User: The target is a DUF4304 domain-containing protein from Thermomonosporaceae: MTDAPGRGPTPYDPQRYDELTKGVATLLAQAAPAGWKRIDMKALMTVGVSDVALTVVLRDGTSPQMELPRDVIGMLGELRSMMYRPGEGTWLSMRLMMDPPGTYYTSFNNDYDPLWEPELTAGEWSADLAAFPRDDEHVPGWLRDRLQEAR

The starting binder is a nanobody: QVQLQESGGGLVQPGGSLRLSCAASGFTFRFYYMSWVRQAPGEGREWVSYISGKGGYKYYADSVKGRFTIARDNVKNTLYLLMDSLKSDDTAVYYCARVLYPYISPGSLEGYAVWGQGTQVTVSS

Backbone model:
Amino acid sequence: MTDAPGRGPTPYDPQRYDELTKGVATLLAQAAPAGWKRIDMKALMTVGVSDVALTVVLRDGTSPQMELPRDVIGMLGELRSMMYRPGEGTWLSMRLMMDPPGTYYTSFNNDYDPLWEPELTAGEWSADLAAFPRDDEHVPGWLRDRLQEAR
Amino acid sequence: QVQLQESGGGLVQPGGSLRLSCAASGFTFRFYYMSWVRQAPGEGREWVSYISGKGGYKYYADSVKGRFTIARDNVKNTLYLLMDSLKSDDTAVYYCARVLYPYISPGSLEGYAVWGQGTQVTVSS
Repeated sequence: MTDAPGRGPTPYDPQRYDELTKGVATLLAQAAPAGWKRIDMKALMTVGVSDVALTVVLRDGTSPQMELPRDVIGMLGELRSMMYRPGEGTWLSMRLMMDPPGTYYTSFNNDYDPLWEPELTAGEWSADLAAFPRDDEHVPGWLRDRLQEAR
Repeated sequence: QVQLQESGGGLVQPGGSLRLSCAASGFTFRFYYMSWVRQAPGEGREWVSYISGKGGYKYYADSVKGRFTIARDNVKNTLYLLMDSLKSDDTAVYYCARVLYPYISPGSLEGYAVWGQGTQVTVSS
């Protein structure tokens, strides 16, 4: 195992996959305020940048700010590495939604524009494709456009 | 050119306060986690704090938790460290750094790509 997860591909390990997804859910539940009824995490990630949006809804209908546990980013990076498929890349964004007492659902986006705001530079996208290569047929049109932008 | 430039260090008495600033240029500041790291005389670098790109998530080393506050202004491209209740143990050169690999332990030097020149903080009576 590398000391720097998320830098590039690692072999898929289904037991580790379960540990990481369950671990993220556990950390989010521990960080959530008492009385939560929904936790929703959206993570946009490349090898070099990440943007995590975390929303919690309480049973009283309020949505206070919620802390993101420090280890979550590293766990997501490890997931990106093991979910790499040669020539197809890895996921560009993911979502984890959780209901009490601990049911959670994950979804992963490999091909749709994750809609960074503002847009990542061509350099940032190029760095991710260097770490997680894609064959040309697996580079979506929107990503091809981003790689060719001067601005 | 990617550049980070710290300022705001100085000499302060124990219990005093300082605000450090780090001006960033040459990159899209708000994409990147930013970090404060310090180095005391004769010691290795010690991670102090880092903050998410949008500023919504802030993390602190146990040694400074409750005393230091990290902040950023994404309009002015500036990172801040507000230091209260300073102790002699806080004496160090303080560096700001751009986090390249936010998924790596903040104590690992491999996760940082760009460093400022540092600003000296001295806590002495």

Where do they meet?

Reply: The site spans the target's strand region from Met45 to Leu54, a loop and helix from Met66 to Gly77, the loop around Arg7, and a stretch from Glu117 to Glu124. Numbering is sequential along each chain, with no antibody scheme. All structures and binding outcomes here are computed, not measured.

User: Is the nanobody's Y32K mutant predicted to bind more weakly than the starting design, or more strongly?

Reply: More weakly, most likely. Tyr32, in CDR1, rests against the target's Val49 and Glu124 and hydrogen-bonds to that glutamate. Lysine could in principle pair with the acid, but the mutant has no reliable binding pose, suggesting that a flexible, charged chain cannot replace the ring.

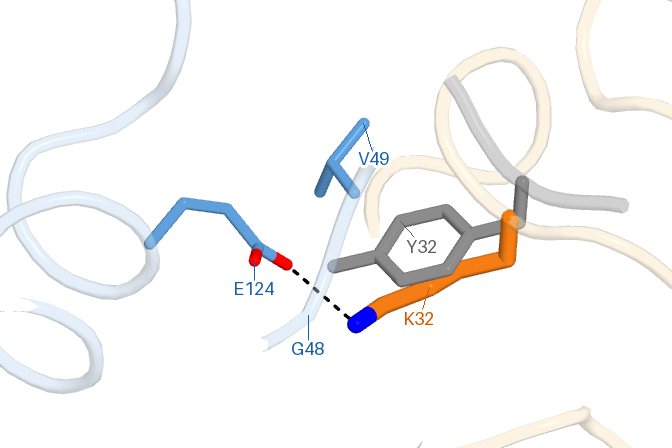
Y32K beside target Gly48, Val49 and Glu124, with the old side chain gray, the new one orange and target residues blue. In every panel, a dashed line is a polar contact in that particular model; the description keeps to bonds found in a majority of the models.

User: Is Y33L harmful or helpful to the complex?

Reply: Harmful, by prediction. Tyr33 of CDR1 only grazes the target's Ser50, Leu68 and Ile73, yet with leucine the nanobody cannot be placed with confidence. Such light contacts don't explain the loss.

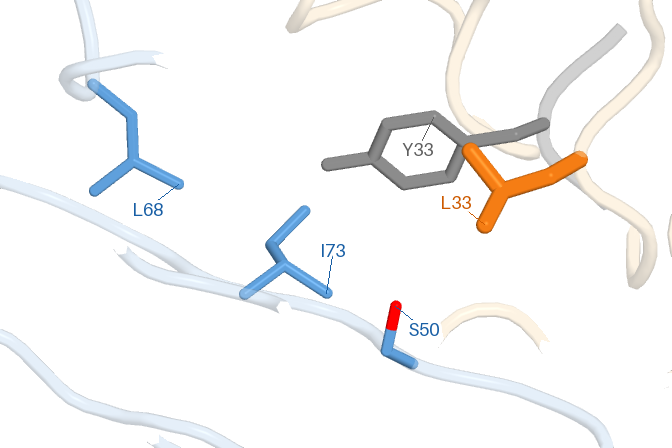
Y33L near target Ser50, Leu68 and Ile73.

User: I'm worried Y59L/Y101F might wreck binding. Should I be?

Reply: Yes, binding is predicted to worsen. Tyr59 in CDR2 hydrogen-bonds to the backbone of target Leu68 and leans on target Arg70, while Tyr101 in CDR3 meets target Arg7 and Val47. Leucine cannot make that hydrogen bond, but no dependable pose emerges, and this mutant alone cannot separate the two mutations.

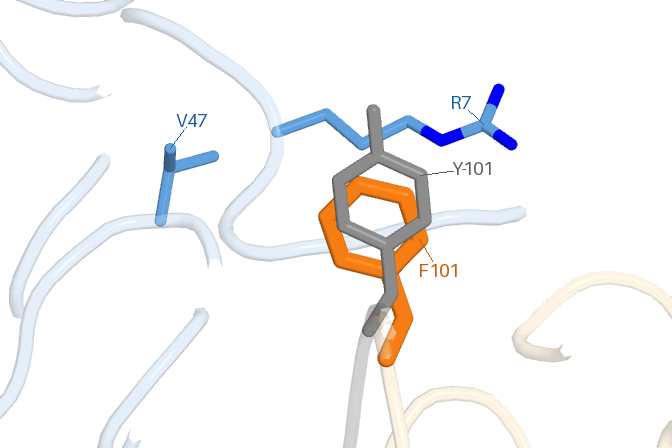
Y101F laid onto the earlier design's pose, with target Arg7 and Val47.

User: Would Y32L be expected to bind more weakly or more strongly?

Reply: More weakly, the prediction says. Leucine is hydrophobic, which might suit the target's Val49, but it lacks the flat ring that the binder's Tyr32 sets against Val49 and Glu124. The pose becomes uncertain, so hydrophobicity alone seems insufficient.

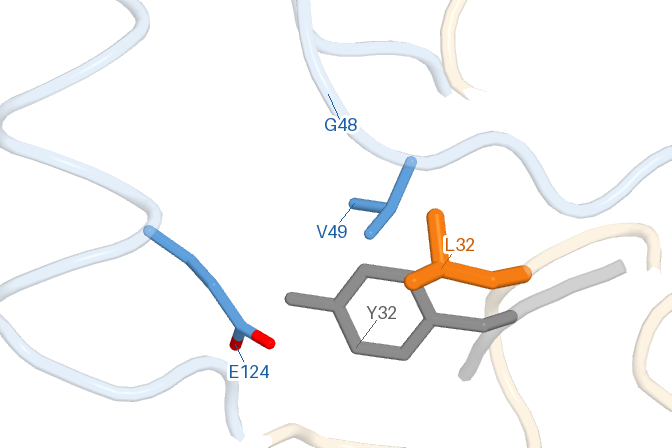
Y32L with target Gly48, Val49 and Glu124.

User: Does Y32W harm the complex or help it?

Reply: It is expected to harm it. Tryptophan keeps an aromatic side chain where tyrosine meets target Val49 and Glu124, yet yields no convincing pose. Its double ring may be too bulky for the space.

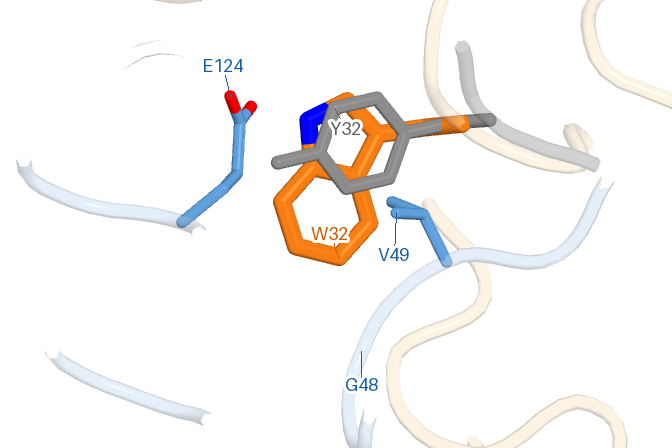
Y32W with target Gly48, Val49 and Glu124.

User: Should I worry about Y57D/L100P?

Reply: Yes, predicted binding drops. Tyr57 in CDR2 hydrogen-bonds to the backbone of target Val52 and Leu54 and lies against Val52 and Leu68. Leu100 in CDR3 just brushes target Val47 and Gly48. Aspartate brings a short, charged group to a hydrophobic patch, and proline may distort the loop. Either could explain why the mutant finds no settled position.

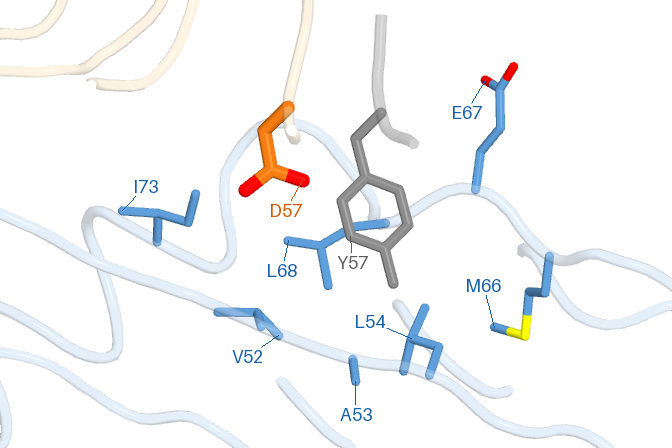
Y57D among target residues including Val52, Leu54 and Leu68.

User: Would R30I/Y59A weaken predicted binding or strengthen it?

Reply: Weaken it, most likely. Arg30 in CDR1 touches the target's Pro118, and isoleucine has less reach. Alanine at binder position 59 removes both the ring against target Arg70 and the hydroxyl that bonds to target Leu68. The modelled complex is unreliable, and neither mutation can be singled out.

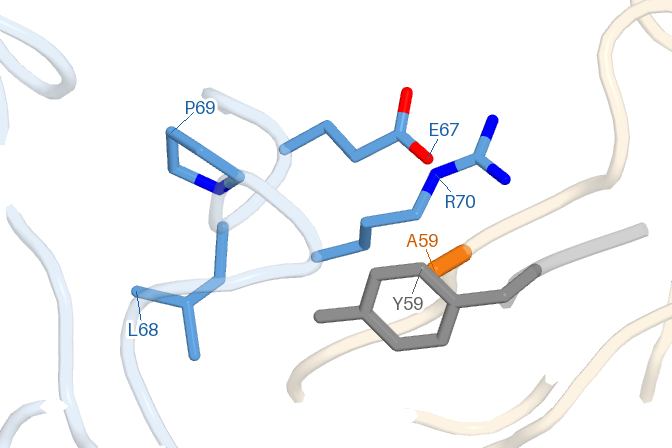
Y59A beside target Glu67, Leu68, Pro69 and Arg70.

User: Is Y101R/P106M harmful or helpful?

Reply: Harmful in the prediction, so the starting design remains the current lead. In CDR3, Tyr101 contacts target Arg7 and Val47, and Pro106 contacts target Arg70. The new arginine may repel Arg7, and losing proline may loosen the loop, but there is no trustworthy pose to check either idea against.

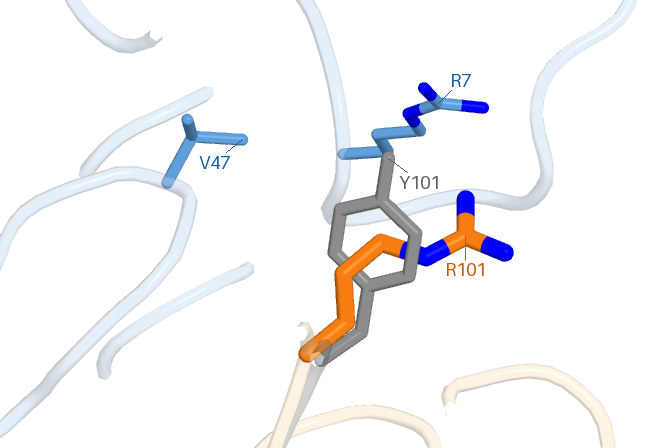
Y101R with target Arg7 and Val47.

User: I'm worried Y50D might wreck binding. Should I be?

Reply: No, it is predicted to enhance binding greatly, and this mutant becomes the current lead. Tyr50 in CDR2 simply lies against the target's Arg70, whereas aspartate forms a salt bridge with it. Giving that positive charge an acidic partner probably accounts for the gain.

Elsewhere, binder Tyr112 gains a hydrogen bond to the same arginine, and binder Phe31 and Tyr101 reach target Val49 and Gly6, respectively. Binder Tyr57 loses its bond to the backbone of target Leu54.

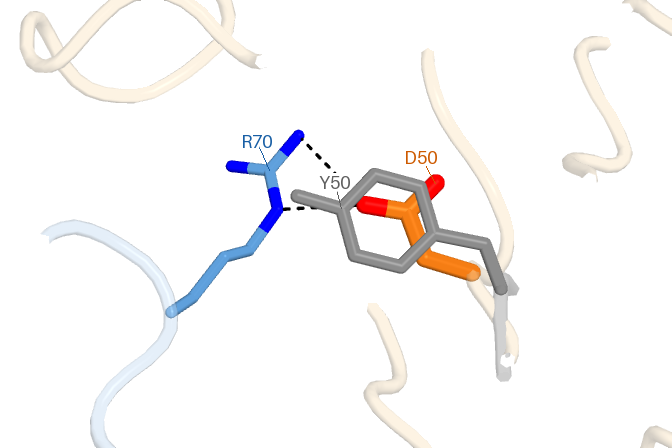
Y50D with target Arg70.

User: Is F31V/G107E predicted to bind more weakly than the current lead, or more strongly?

Reply: More strongly, by prediction, so both mutations carry forward alongside Y50D. In CDR1, the smaller Val31 keeps phenylalanine's hydrophobic contacts with target Val49, Pro118 and Leu120 but no longer touches Glu124. In CDR3, Gly107 skims target Arg70, and the glutamate replacing it has no consistent partner.

The pose shifts. The backbone of binder Pro102 now hydrogen-bonds to Arg70 and binder Tyr33 meets target Ile73, while framework Trp47 leaves Arg70. The gain may come from this reseating, and cannot be assigned to either mutation alone.

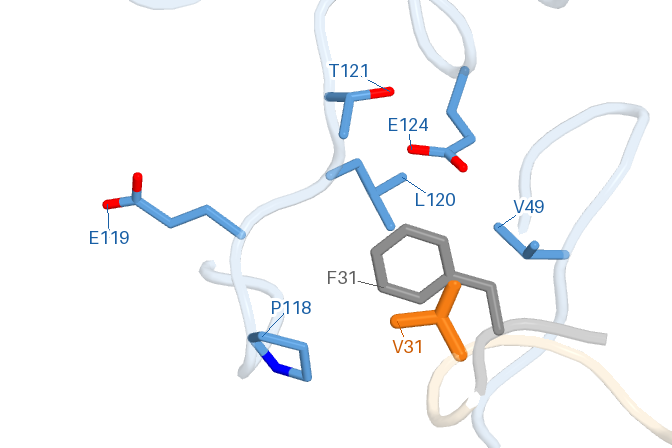
F31V among target residues including Val49, Pro118, Leu120 and Glu124.

User: Is V31R/D50Y harmful or helpful to the complex?

Reply: Very harmful, as modelled. Binder Arg31 keeps valine's contacts, adds hydrogen bonds to the backbone of target Pro118 and Glu119, and forms a salt bridge with target Glu124. However, binder Tyr32 stops resting against that glutamate. Binder Tyr50 gives up the salt bridge to target Arg70, which binder Glu107 takes over, and CDR3 loses hydrogen bonds to target Arg70 and Gly6. The new polar contacts apparently don't repay what is disturbed.

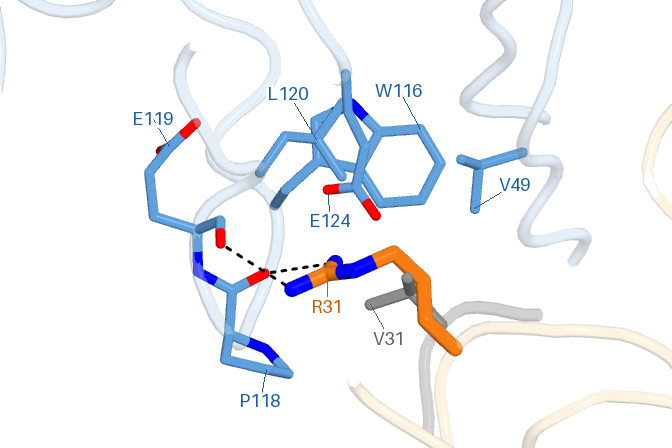
V31R among target residues including Val49, Pro118, Glu119 and Glu124.

User: Should Y32S/Y101I worry me?

Reply: Yes, binding is predicted to worsen sharply. Serine at binder position 32 loses tyrosine's hold on target Glu124 and scarcely reaches Val49. Isoleucine at 101 trades target Arg7 and Val47 for Gly48 and Val49. The nanobody shifts, and its CDR3 loses hydrogen bonds to target Arg70 and Gly6. One or both rings probably help set its orientation.

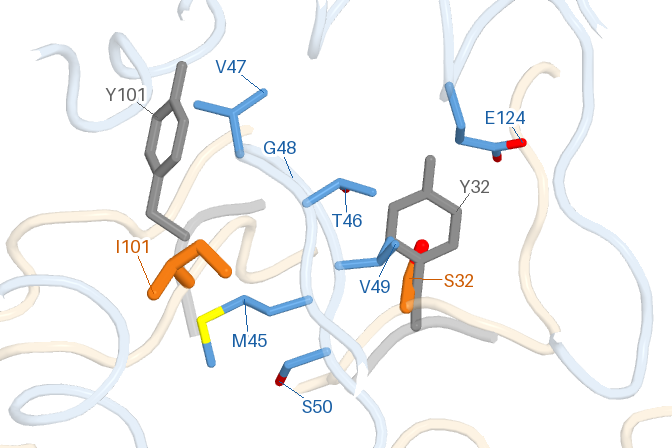
Y32S and Y101I with target Met45 through Ser50 and Glu124.

User: Would Y57A be expected to bind more weakly or more strongly?

Reply: More weakly, most likely. In the current lead, Tyr57 hydrogen-bonds to the backbone of target Val52 and Leu54 and sits against Leu68, while alanine makes no lasting contact. Binder Tyr103 also loses hydrogen bonds, despite some new packing nearby. Tyrosine's length and hydroxyl seem suited to reaching this target strand.

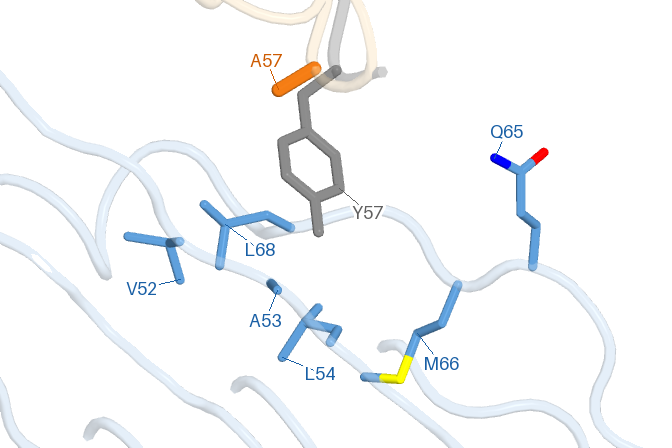
Y57A among target residues including Val52, Leu54 and Leu68.

User: Is Y101F alone harmful or helpful?

Reply: Neither; it is predicted to be roughly neutral, and the current lead keeps Tyr101. Phenylalanine meets target Arg7 and Val47 just as tyrosine does, so the hydroxyl looks dispensable. That points toward Y59L as the trouble in Y59L/Y101F, although the background differs.

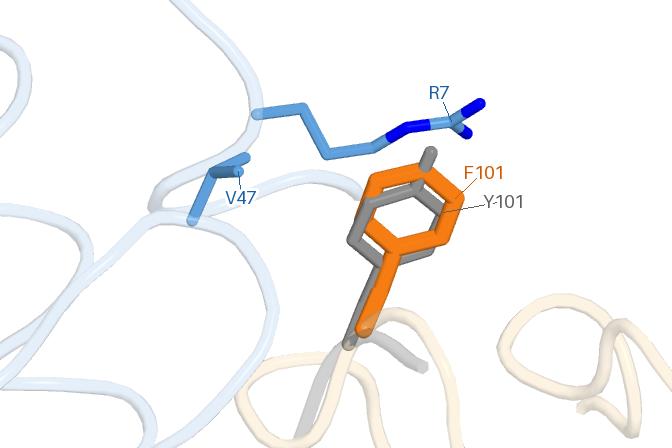
Y101F with target Arg7 and Val47.

User: I'm worried R30S/V31R might wreck binding. Should I be?

Reply: Yes, a large loss is expected. Binder Ser30 retains little of arginine's contact with target Pro118. Binder Arg31 again bonds to the backbone of target Pro118 and Glu119 and pairs with Glu124, and again binder Tyr32 loses its packing on that glutamate. The two neighbors may compete for it.

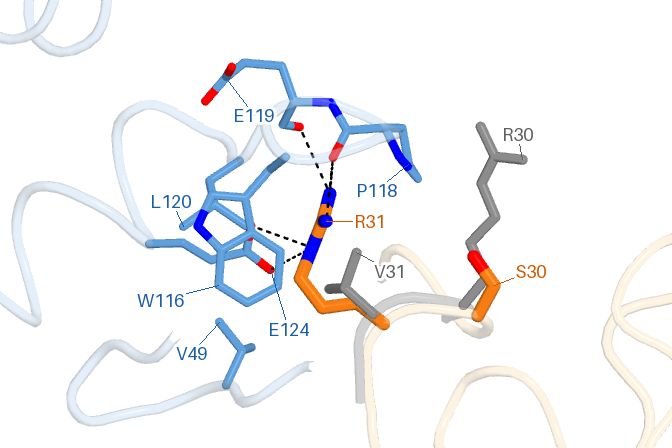
R30S and V31R with target residues including Pro118, Glu119 and Glu124.

User: Is V31R/Y112F predicted to bind more weakly than the current lead, or more strongly?

Reply: Far more weakly, as modelled. In this background, neither tyrosine nor phenylalanine at CDR3 position 112 holds a steady target contact. Binder Arg31 makes the same polar contacts as before, while binder Tyr32 and Lys54 lose packing on target Glu124 and Asp51, respectively, and binder Tyr57 loses its bond to target Val52. V31R never appears alone, but every mutant carrying it fares far worse, making it the likely cause.

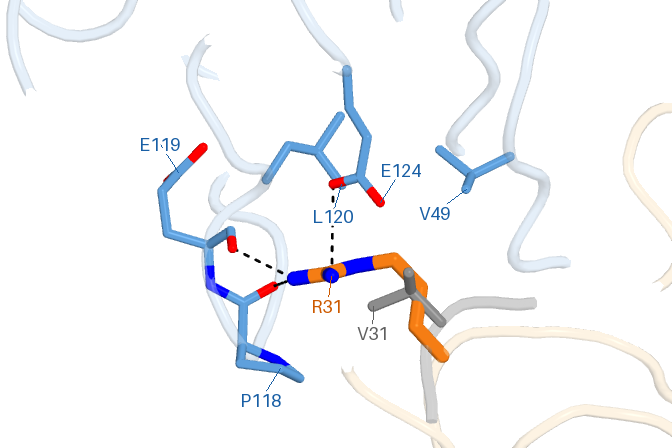
V31R with target Val49, Pro118, Glu119, Leu120 and Glu124.

User: Is Y32F/D50Y harmful or helpful?

Reply: Helpful, as computed, and it becomes the current lead. Binder Phe32 loses the hydrogen bond to target Glu124 but still lies against it and Val49, suggesting that the ring matters more than the hydroxyl. Binder Tyr50 exchanges the salt bridge with target Arg70 for packing. In CDR3, Pro102 and Tyr103 lose some hydrogen bonds, but Pro102 gains contact with target Gly48, and Tyr103 with target Met45 and Thr46.

Giving up Asp50 may be affordable because binder Glu107 pairs with Arg70 here, an option the starting design lacks. Neither mutation can take sole credit.

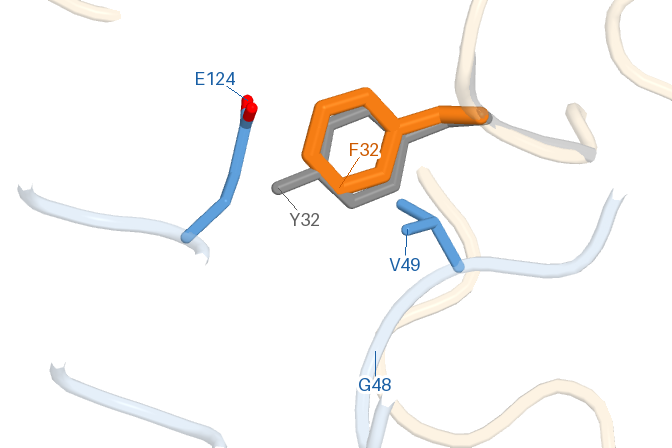
Y32F with target Gly48, Val49 and Glu124.

User: Which design ranks best overall?

Reply: That last mutant, which is predicted to bind far better than the start: QVQLQESGGGLVQPGGSLRLSCAASGFTFRVFYMSWVRQAPGEGREWVSYISGKGGYKYYADSVKGRFTIARDNVKNTLYLLMDSLKSDDTAVYYCARVLYPYISPESLEGYAVWGQGTQVTVSS

Position 50 is back to tyrosine, so the net change is F31V/Y32F/G107E.

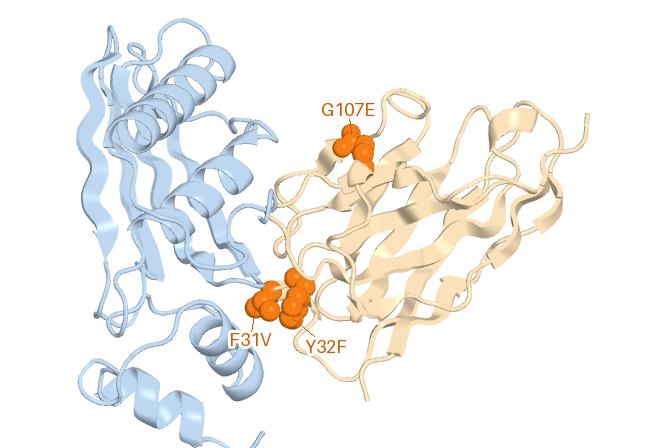
The final complex, with the target pale blue, the binder pale orange and the side chains changed by F31V/Y32F/G107E as orange spheres.

User: What does this target want from a binder?

Reply: The predictions favor an acidic partner for target Arg70, supplied by binder Asp50 or Glu107. In the best design, Glu107 makes the salt bridge while the binder's Trp47, Tyr50, Tyr59 and Pro106 surround the arginine.

In CDR1, they favor a compact hydrophobic residue at 31 against target Val49, Pro118 and Leu120, a single aromatic ring at 32, and tyrosine at 33. In CDR2, they favor tyrosines at 57 and 59, whose hydroxyls can reach the target's backbone, with Lys54 pairing with target Asp51. In CDR3, either tyrosine or phenylalanine suits position 101, and Tyr103 spreads across the target's surface around Met45, Val47 and Ile73, though no mutant tests it.

They disfavor lysine, leucine, tryptophan and probably serine at binder position 32, and stripping the rings from 33, 57 or, less certainly, 59 and 101. They also argue against arginine at 31, whose extra bonds appear to come at the expense of its neighbor's packing.